# A nanobody against a DUF427 domain-containing protein

The target is a DUF427 domain-containing protein from leotiomyceta.

Target sequence: MPHVTATFNGKVIAEAEKWEYVEGNIYFPPDSVDQSVLSKSRLTTSCPWKGMASYYNINVDGKEAQDAAWYYPEPLTDKAAPIKDHVAFCR

Starting nanobody (VHH), numbered sequentially: EVQLQASGGGLVQAGGSLRLSCAASRSFFIFYTMGWYRQAPGKQRELVASITSDGRTNYPDSVKGRFAISRDNAENTVYLQMNSLKPEDTAVYYCNTRVRAGGEFWGQGTQVTVSS

Co-folded model of the target and the binder:
Amino acid sequence: MPHVTATFNGKVIAEAEKWEYVEGNIYFPPDSVDQSVLSKSRLTTSCPWKGMASYYNINVDGKEAQDAAWYYPEPLTDKAAPIKDHVAFCR
Amino acid sequence: EVQLQASGGGLVQAGGSLRLSCAASRSFFIFYTMGWYRQAPGKQRELVASITSDGRTNYPDSVKGRFAISRDNAENTVYLQMNSLKPEDTAVYYCNTRVRAGGEFWGQGTQVTVSS
């Protein structure tokens, strides 16, 4: 698999050698993500087969993007199990 | 929770114009498509305009050339400009979105009535 990175405000905030690709979004394993730049958002959205997405805000060097990342803590279906707790980022 | 609020409906004479607005409670970056649908009494809800995150638009033939969808990412708002209105455009108009994570969300309707 190709090496992938996510960058925000000039900083690499996630990078992985193995990742999931679902509906055009890269899902980073949770241990590949810089948790220090993420804070919990109150936003949730529901997907019929992936379940309830929870969201993060990203803050790097004073620049903030609200609701700019999401993950599925409790995947709804077996098909979604591989992305449990993986983090995807808005582009 | 994503909330969409549609407004701008009303009564207008045939040949007239209206501009509908749909304000989102969240930043447009979580959305990948926005759309306007309408439903007349006794009819199925039908798409009248859609716009993708990269700005591509789509219209059915019944409104093409008369309706224009646009988005304002700074205001988290999508507009539907309706020109050359006809009585057959009378309907409740709804805005809709799909979020990038997955899932589909609908706003409340706004009534458009076109008198002859």

Every structure and binding effect described here is a computational prediction, not a measurement.

## CDR1 and the tip of CDR3

Step 1 makes F29L+I30K+R100K in the starting design, our first parent (the best design so far). In the binder's CDR1, Phe29 grazes target Cys90 and Ile30 rests against target Asp67. In CDR3, Arg100 lies against target Trp70 and Cys90 and has a backbone hydrogen bond to Asn25.

Predicted binding is much weaker. The variant has no reliable placement on the target, so its contacts cannot be read, and none of the three substitutions can be singled out.

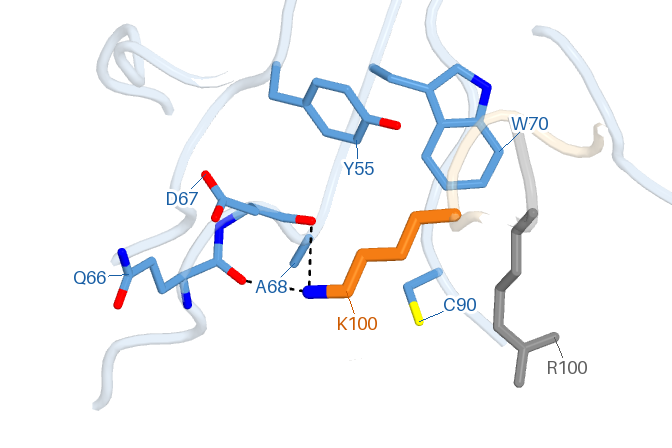
R100K near target Asp67, Trp70 and Cys90, with the old side chain in gray, the new one in orange and target residues in blue. In every panel, a dashed line is a polar contact in that particular model; the discussion ignores those that don't recur across predictions.

Step 2 is A101W. Binder Ala101 sits against target Trp70, and its backbone hydrogen-bonds to Lys50 and Tyr72. The result is a large predicted loss, with no dependable bound structure. Backbone hydrogen bonds require a close approach, so there may be little room here for more than a methyl group.

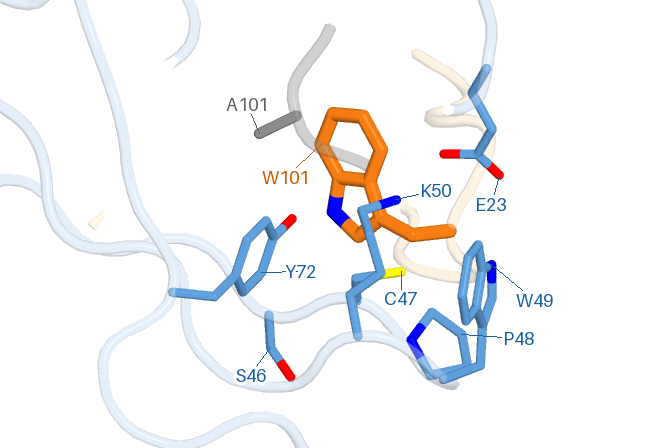
A101W laid onto the parent's pose, near target Trp49, Lys50 and Tyr72.

Step 3, G102T, replaces a binder glycine that lightly brushes target Thr45, Ser46, Cys47, Lys50 and Tyr72. It is expected to reduce affinity sharply, and the complex becomes uncertain. Light contact does not imply spare room: glycine fits narrow gaps and adopts backbone angles that other residues resist, and either property could matter here.

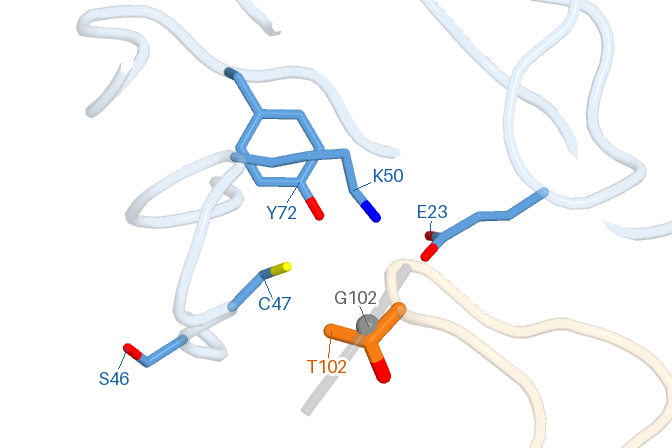
G102T with target Ser46, Cys47, Lys50 and Tyr72.

Step 4 returns to the binder alanine beside target Trp70 with A101Y. This is predicted to be very harmful, leaving no convincing binding mode. Tyrosine's hydroxyl can hydrogen-bond, but its ring probably meets the same shortage of space as tryptophan's.

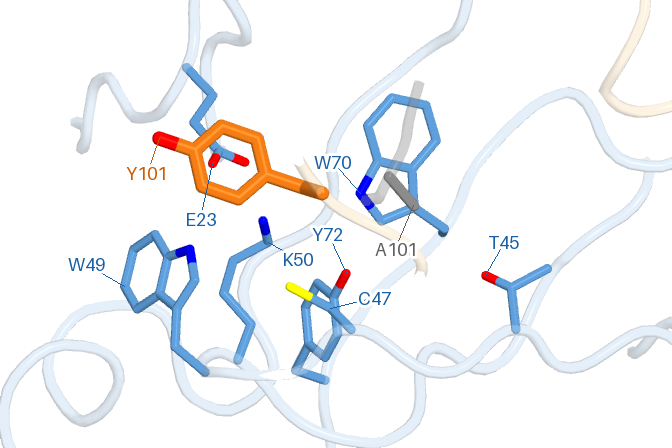
A101Y superimposed on the parent's pose, with target Lys50, Trp70 and Tyr72.

Step 5, A101P, puts a compact residue where the binder backbone bonds to target Lys50 and Tyr72. Predicted binding is again far weaker, and the nanobody's position is unresolved. Bulk may be only part of the explanation, since proline also removes the backbone NH and restricts the loop's shape.

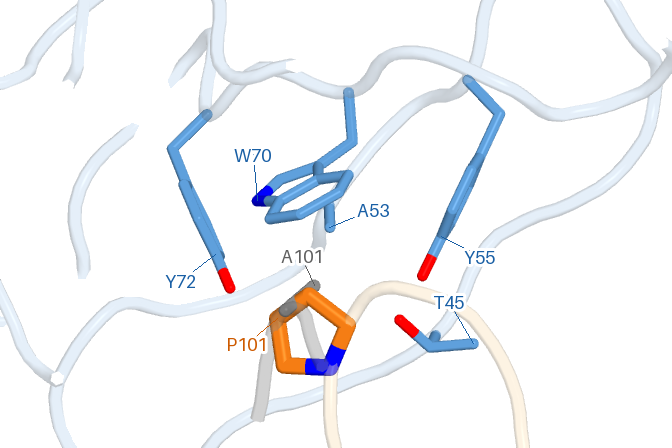
A101P among target Thr45, Tyr55, Trp70 and Tyr72.

In step 6, G102S adds a small polar side chain to the binder glycine that skims target residues 45 to 47. A large predicted loss follows, without a trustworthy pose. Serine lacks threonine's branch, which suggests that the trouble lies in losing glycine itself.

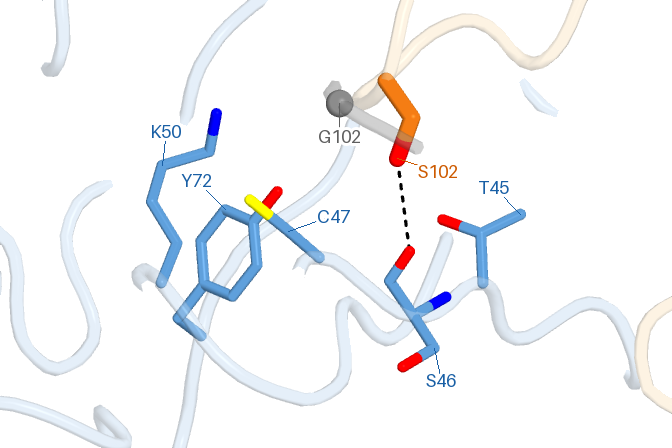
G102S beside target Thr45, Ser46, Cys47 and Lys50.

Step 7, G102K, gives the same glycine, close to target Lys50, a long, positively charged side chain. It is expected to reduce affinity greatly, and no clear complex emerges. Charge repulsion could contribute, but the neutral replacements fare badly too, so space or backbone geometry is the more economical explanation.

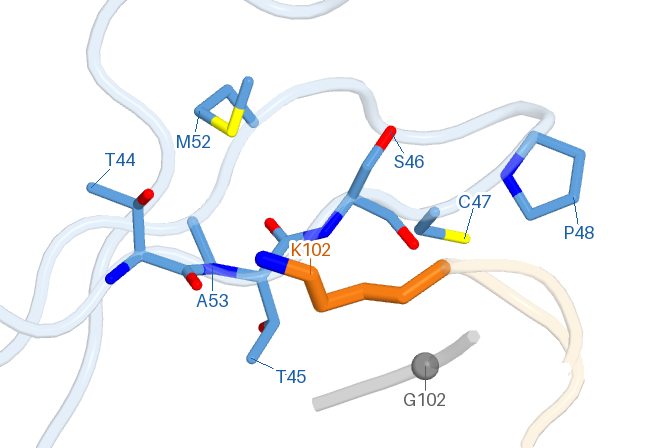
G102K laid onto the parent's pose, near target Thr45, Ser46, Cys47 and Pro48.

Step 8 combines I30M+R100D+G103D. In the parent, Ile30 contacts target Asp67, Arg100 meets target Asn25, Trp70 and Cys90, and Gly103 just reaches target Ser46, Cys47 and Pro48. The set is predicted to be very harmful, and its contacts cannot be assigned. Two new carboxylates may be costly to bury, and losing a glycine may strain the loop, but these effects cannot be separated from that of I30M.

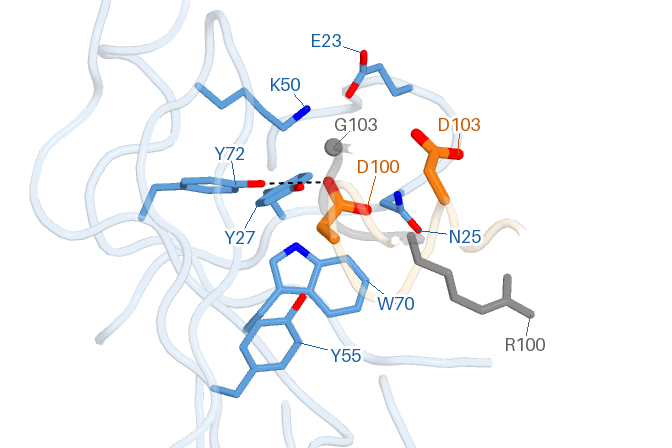
R100D and G103D with target Glu23, Asn25, Lys50 and Trp70.

## The target strand at Thr45 and Ser46

Step 9, still on the starting design, is F105Y. The ring of binder Phe105, in CDR3, leans on target Thr45. The substitution is expected to enhance affinity, and this variant becomes the parent.

Tyr105 keeps the Thr45 contact and adds a hydrogen bond to the backbone of target Ser46. That bond is the likely source of the gain: tyrosine preserves the ring's shape while offering a hydroxyl to a nearby polar group.

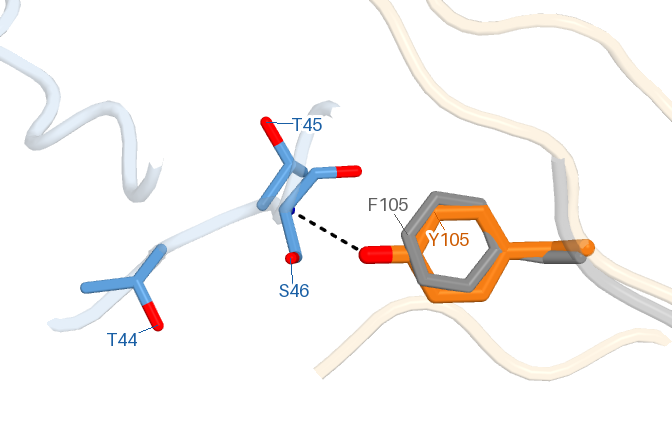
F105Y alongside target Thr44, Thr45 and Ser46.

Step 10, Y105W, exchanges that tyrosine, with its contacts to target Thr45 and Ser46, for a larger aromatic residue. Predicted binding is much weaker, and the pose is no longer well defined. Phenylalanine is tolerated without a hydroxyl, so the indole's size or shape probably adds to the cost of losing the hydrogen bond.

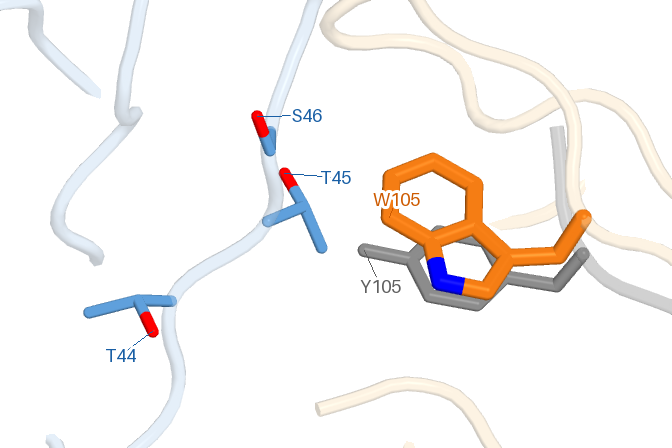
Y105W alongside target Thr44, Thr45 and Ser46.

## The target patch at Trp70, Cys90 and Arg91

Step 11 is R100Y. In the current parent, Arg100 keeps its backbone bond to target Asn25 and its contact with Trp70, but lies near the like charge of target Arg91. The outcome is a large predicted loss, with no credible bound arrangement. Removing the repulsion is apparently not enough, and the contacts do not explain why tyrosine suits the site so poorly.

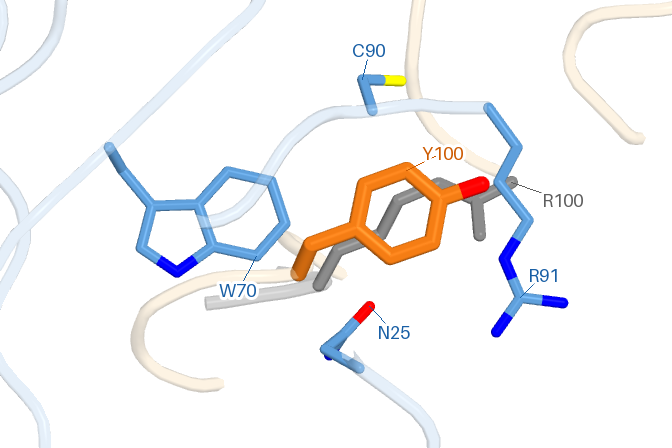
R100Y with target Asn25, Trp70, Cys90 and Arg91.

Step 12 makes R26V+V99P+R100W. Binder Arg26 touches target Leu43 and forms a salt bridge with Asp67, binder Val99 rests on target Thr45, and Arg100 sits as just described. Together the substitutions are predicted to be very harmful, and the binder's placement is uncertain. Proline could distort CDR3, although this step alone cannot show which change is responsible.

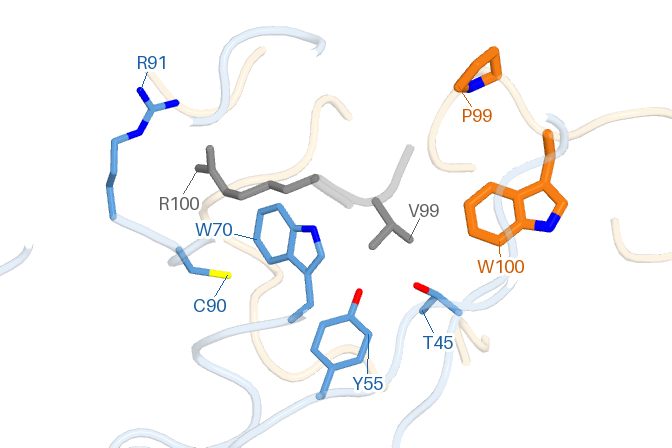
R100W and V99P overlaid on the parent's pose, near target Thr45, Trp70, Cys90 and Arg91.

Step 13, R26V+F29S+R100W, replaces the same two arginines along with binder Phe29, which only grazes target Cys90. Predicted binding is stronger, and all three substitutions join F105Y in the new parent.

Trp100 retains the backbone bond to target Asn25 and lies against Trp70, Cys90 and Arg91. Val26 gives up the salt bridge and hardly reaches target Leu43, which binder Ile30 now contacts. Ser29 makes only glancing contact with target Gln66 and Cys90.

A plausible reading is that the indole turns an unfavorable pairing of positive charges into useful packing, covering the patch in a way tyrosine cannot. R100W is never tested alone, however, so the credit belongs to the set. The contrast with step 12 casts suspicion on V99P, with the caveat that F29S also differs.

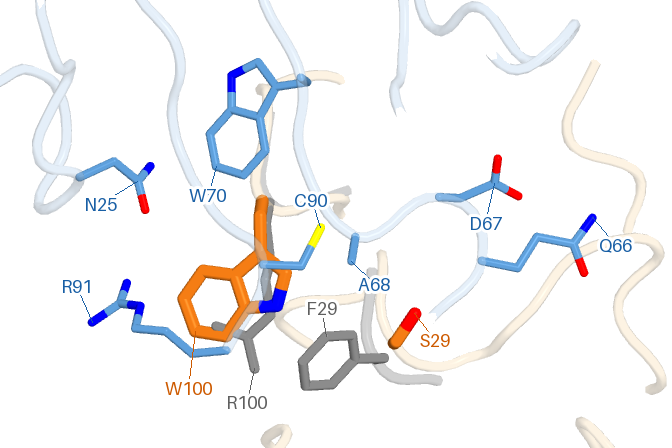
R100W and F29S with target Asn25, Gln66, Trp70, Cys90 and Arg91.

## Along CDR1 and the flank of CDR3

Step 14, S27L, alters a CDR1 serine that has no consistent contact with the target. Predicted binding is essentially unchanged, and the parent keeps Ser27. Leu27 does settle against target Gln66, but a hydrophobic group meeting a polar loop residue may contribute little. A new contact need not mean a better design.

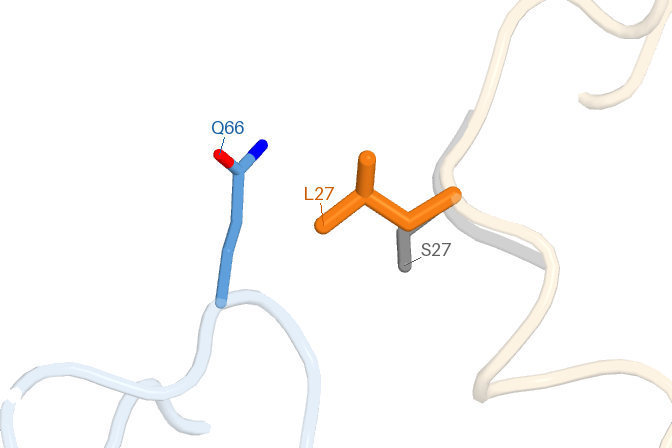
S27L next to target Gln66.

Step 15 is I30V+G102P+Y105D. Binder Ile30 now nestles against target Leu43, Asp67 and Cys90. Gly102 skims target Ser46, Cys47, Lys50 and Tyr72, while Tyr105 bonds to the Ser46 backbone. The combination is expected to reduce affinity severely and yields no reliable complex. The earlier Gly102 variants make proline a strong suspect, though shortening Ile30 and removing the Tyr105 ring could also hurt.

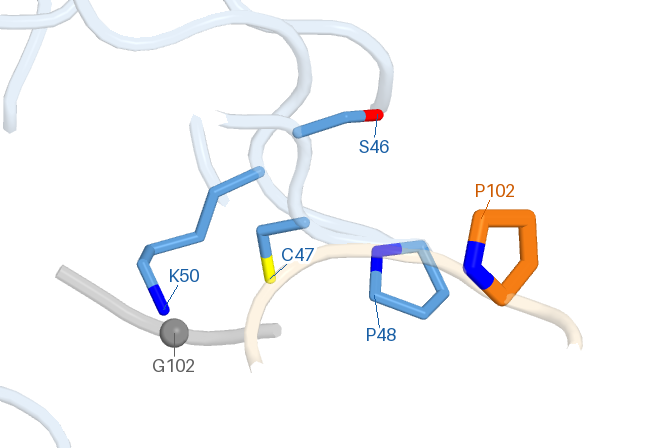
G102P laid onto the parent's pose, beside target Ser46, Cys47, Pro48 and Lys50.

Step 16, T33R, changes another CDR1 residue without a lasting target contact. It brings a predicted gain and is carried forward. Arg33 makes no persistent contact either, so the contacts do not explain this result.

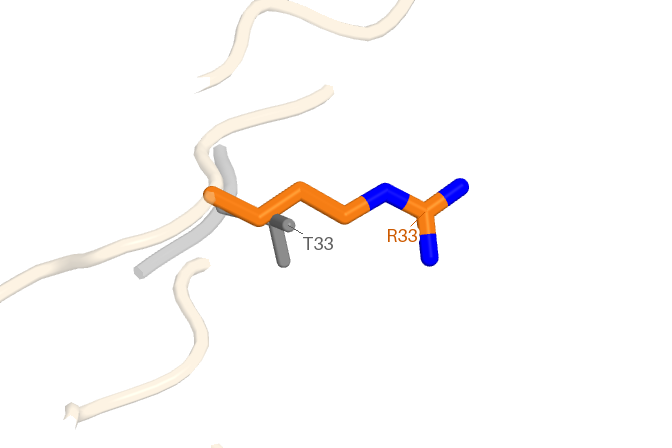
T33R, with no target residue near enough to be drawn.

## The interface as a whole

The best design carries R26V+F29S+T33R+R100W+F105Y. Its predicted binding is much stronger than that of the starting nanobody, and its interface is modelled with confidence.

Final sequence: EVQLQASGGGLVQAGGSLRLSCAASVSFSIFYRMGWYRQAPGKQRELVASITSDGRTNYPDSVKGRFAISRDNAENTVYLQMNSLKPEDTAVYYCNTRVWAGGEYWGQGTQVTVSS

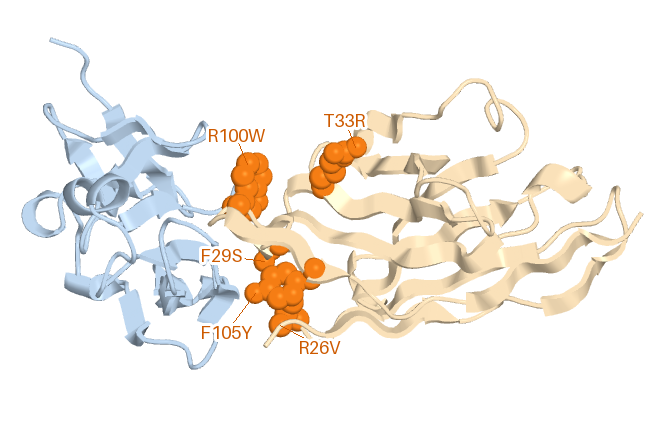
The whole final complex, with the target in pale blue, the binder in pale orange and the side chains that differ from the start as orange spheres.

The predictions favor an interface carried mainly by CDR3. At binder position 100 they favor tryptophan, accompanied here by Val26 and Ser29, spanning target Trp70, Cys90 and Arg91 while its backbone bonds to Asn25. Position 101 is best left as a small alanine, tucked against target Trp70 with backbone bonds to Lys50 and Tyr72, and position 102 as glycine. Binder Val99 and Tyr105 cover target Thr45, with the tyrosine also bonding to the Ser46 backbone. From CDR1, hydrophobic Ile30 meets target Leu43 and Cys90, and arginine is favored at 33 for reasons that remain unclear.

The predictions argue against large rings or proline at 101, even a small side chain at 102, tyrosine at 100 and tryptophan at 105. Proline at 99, lysine at 100 and aspartate at 100, 103 or 105 also deserve caution, although they appear only in combinations. Above all, the predictions favor keeping the CDR3 tip small and matching the aromatic residue on each side of it to its own patch of the target.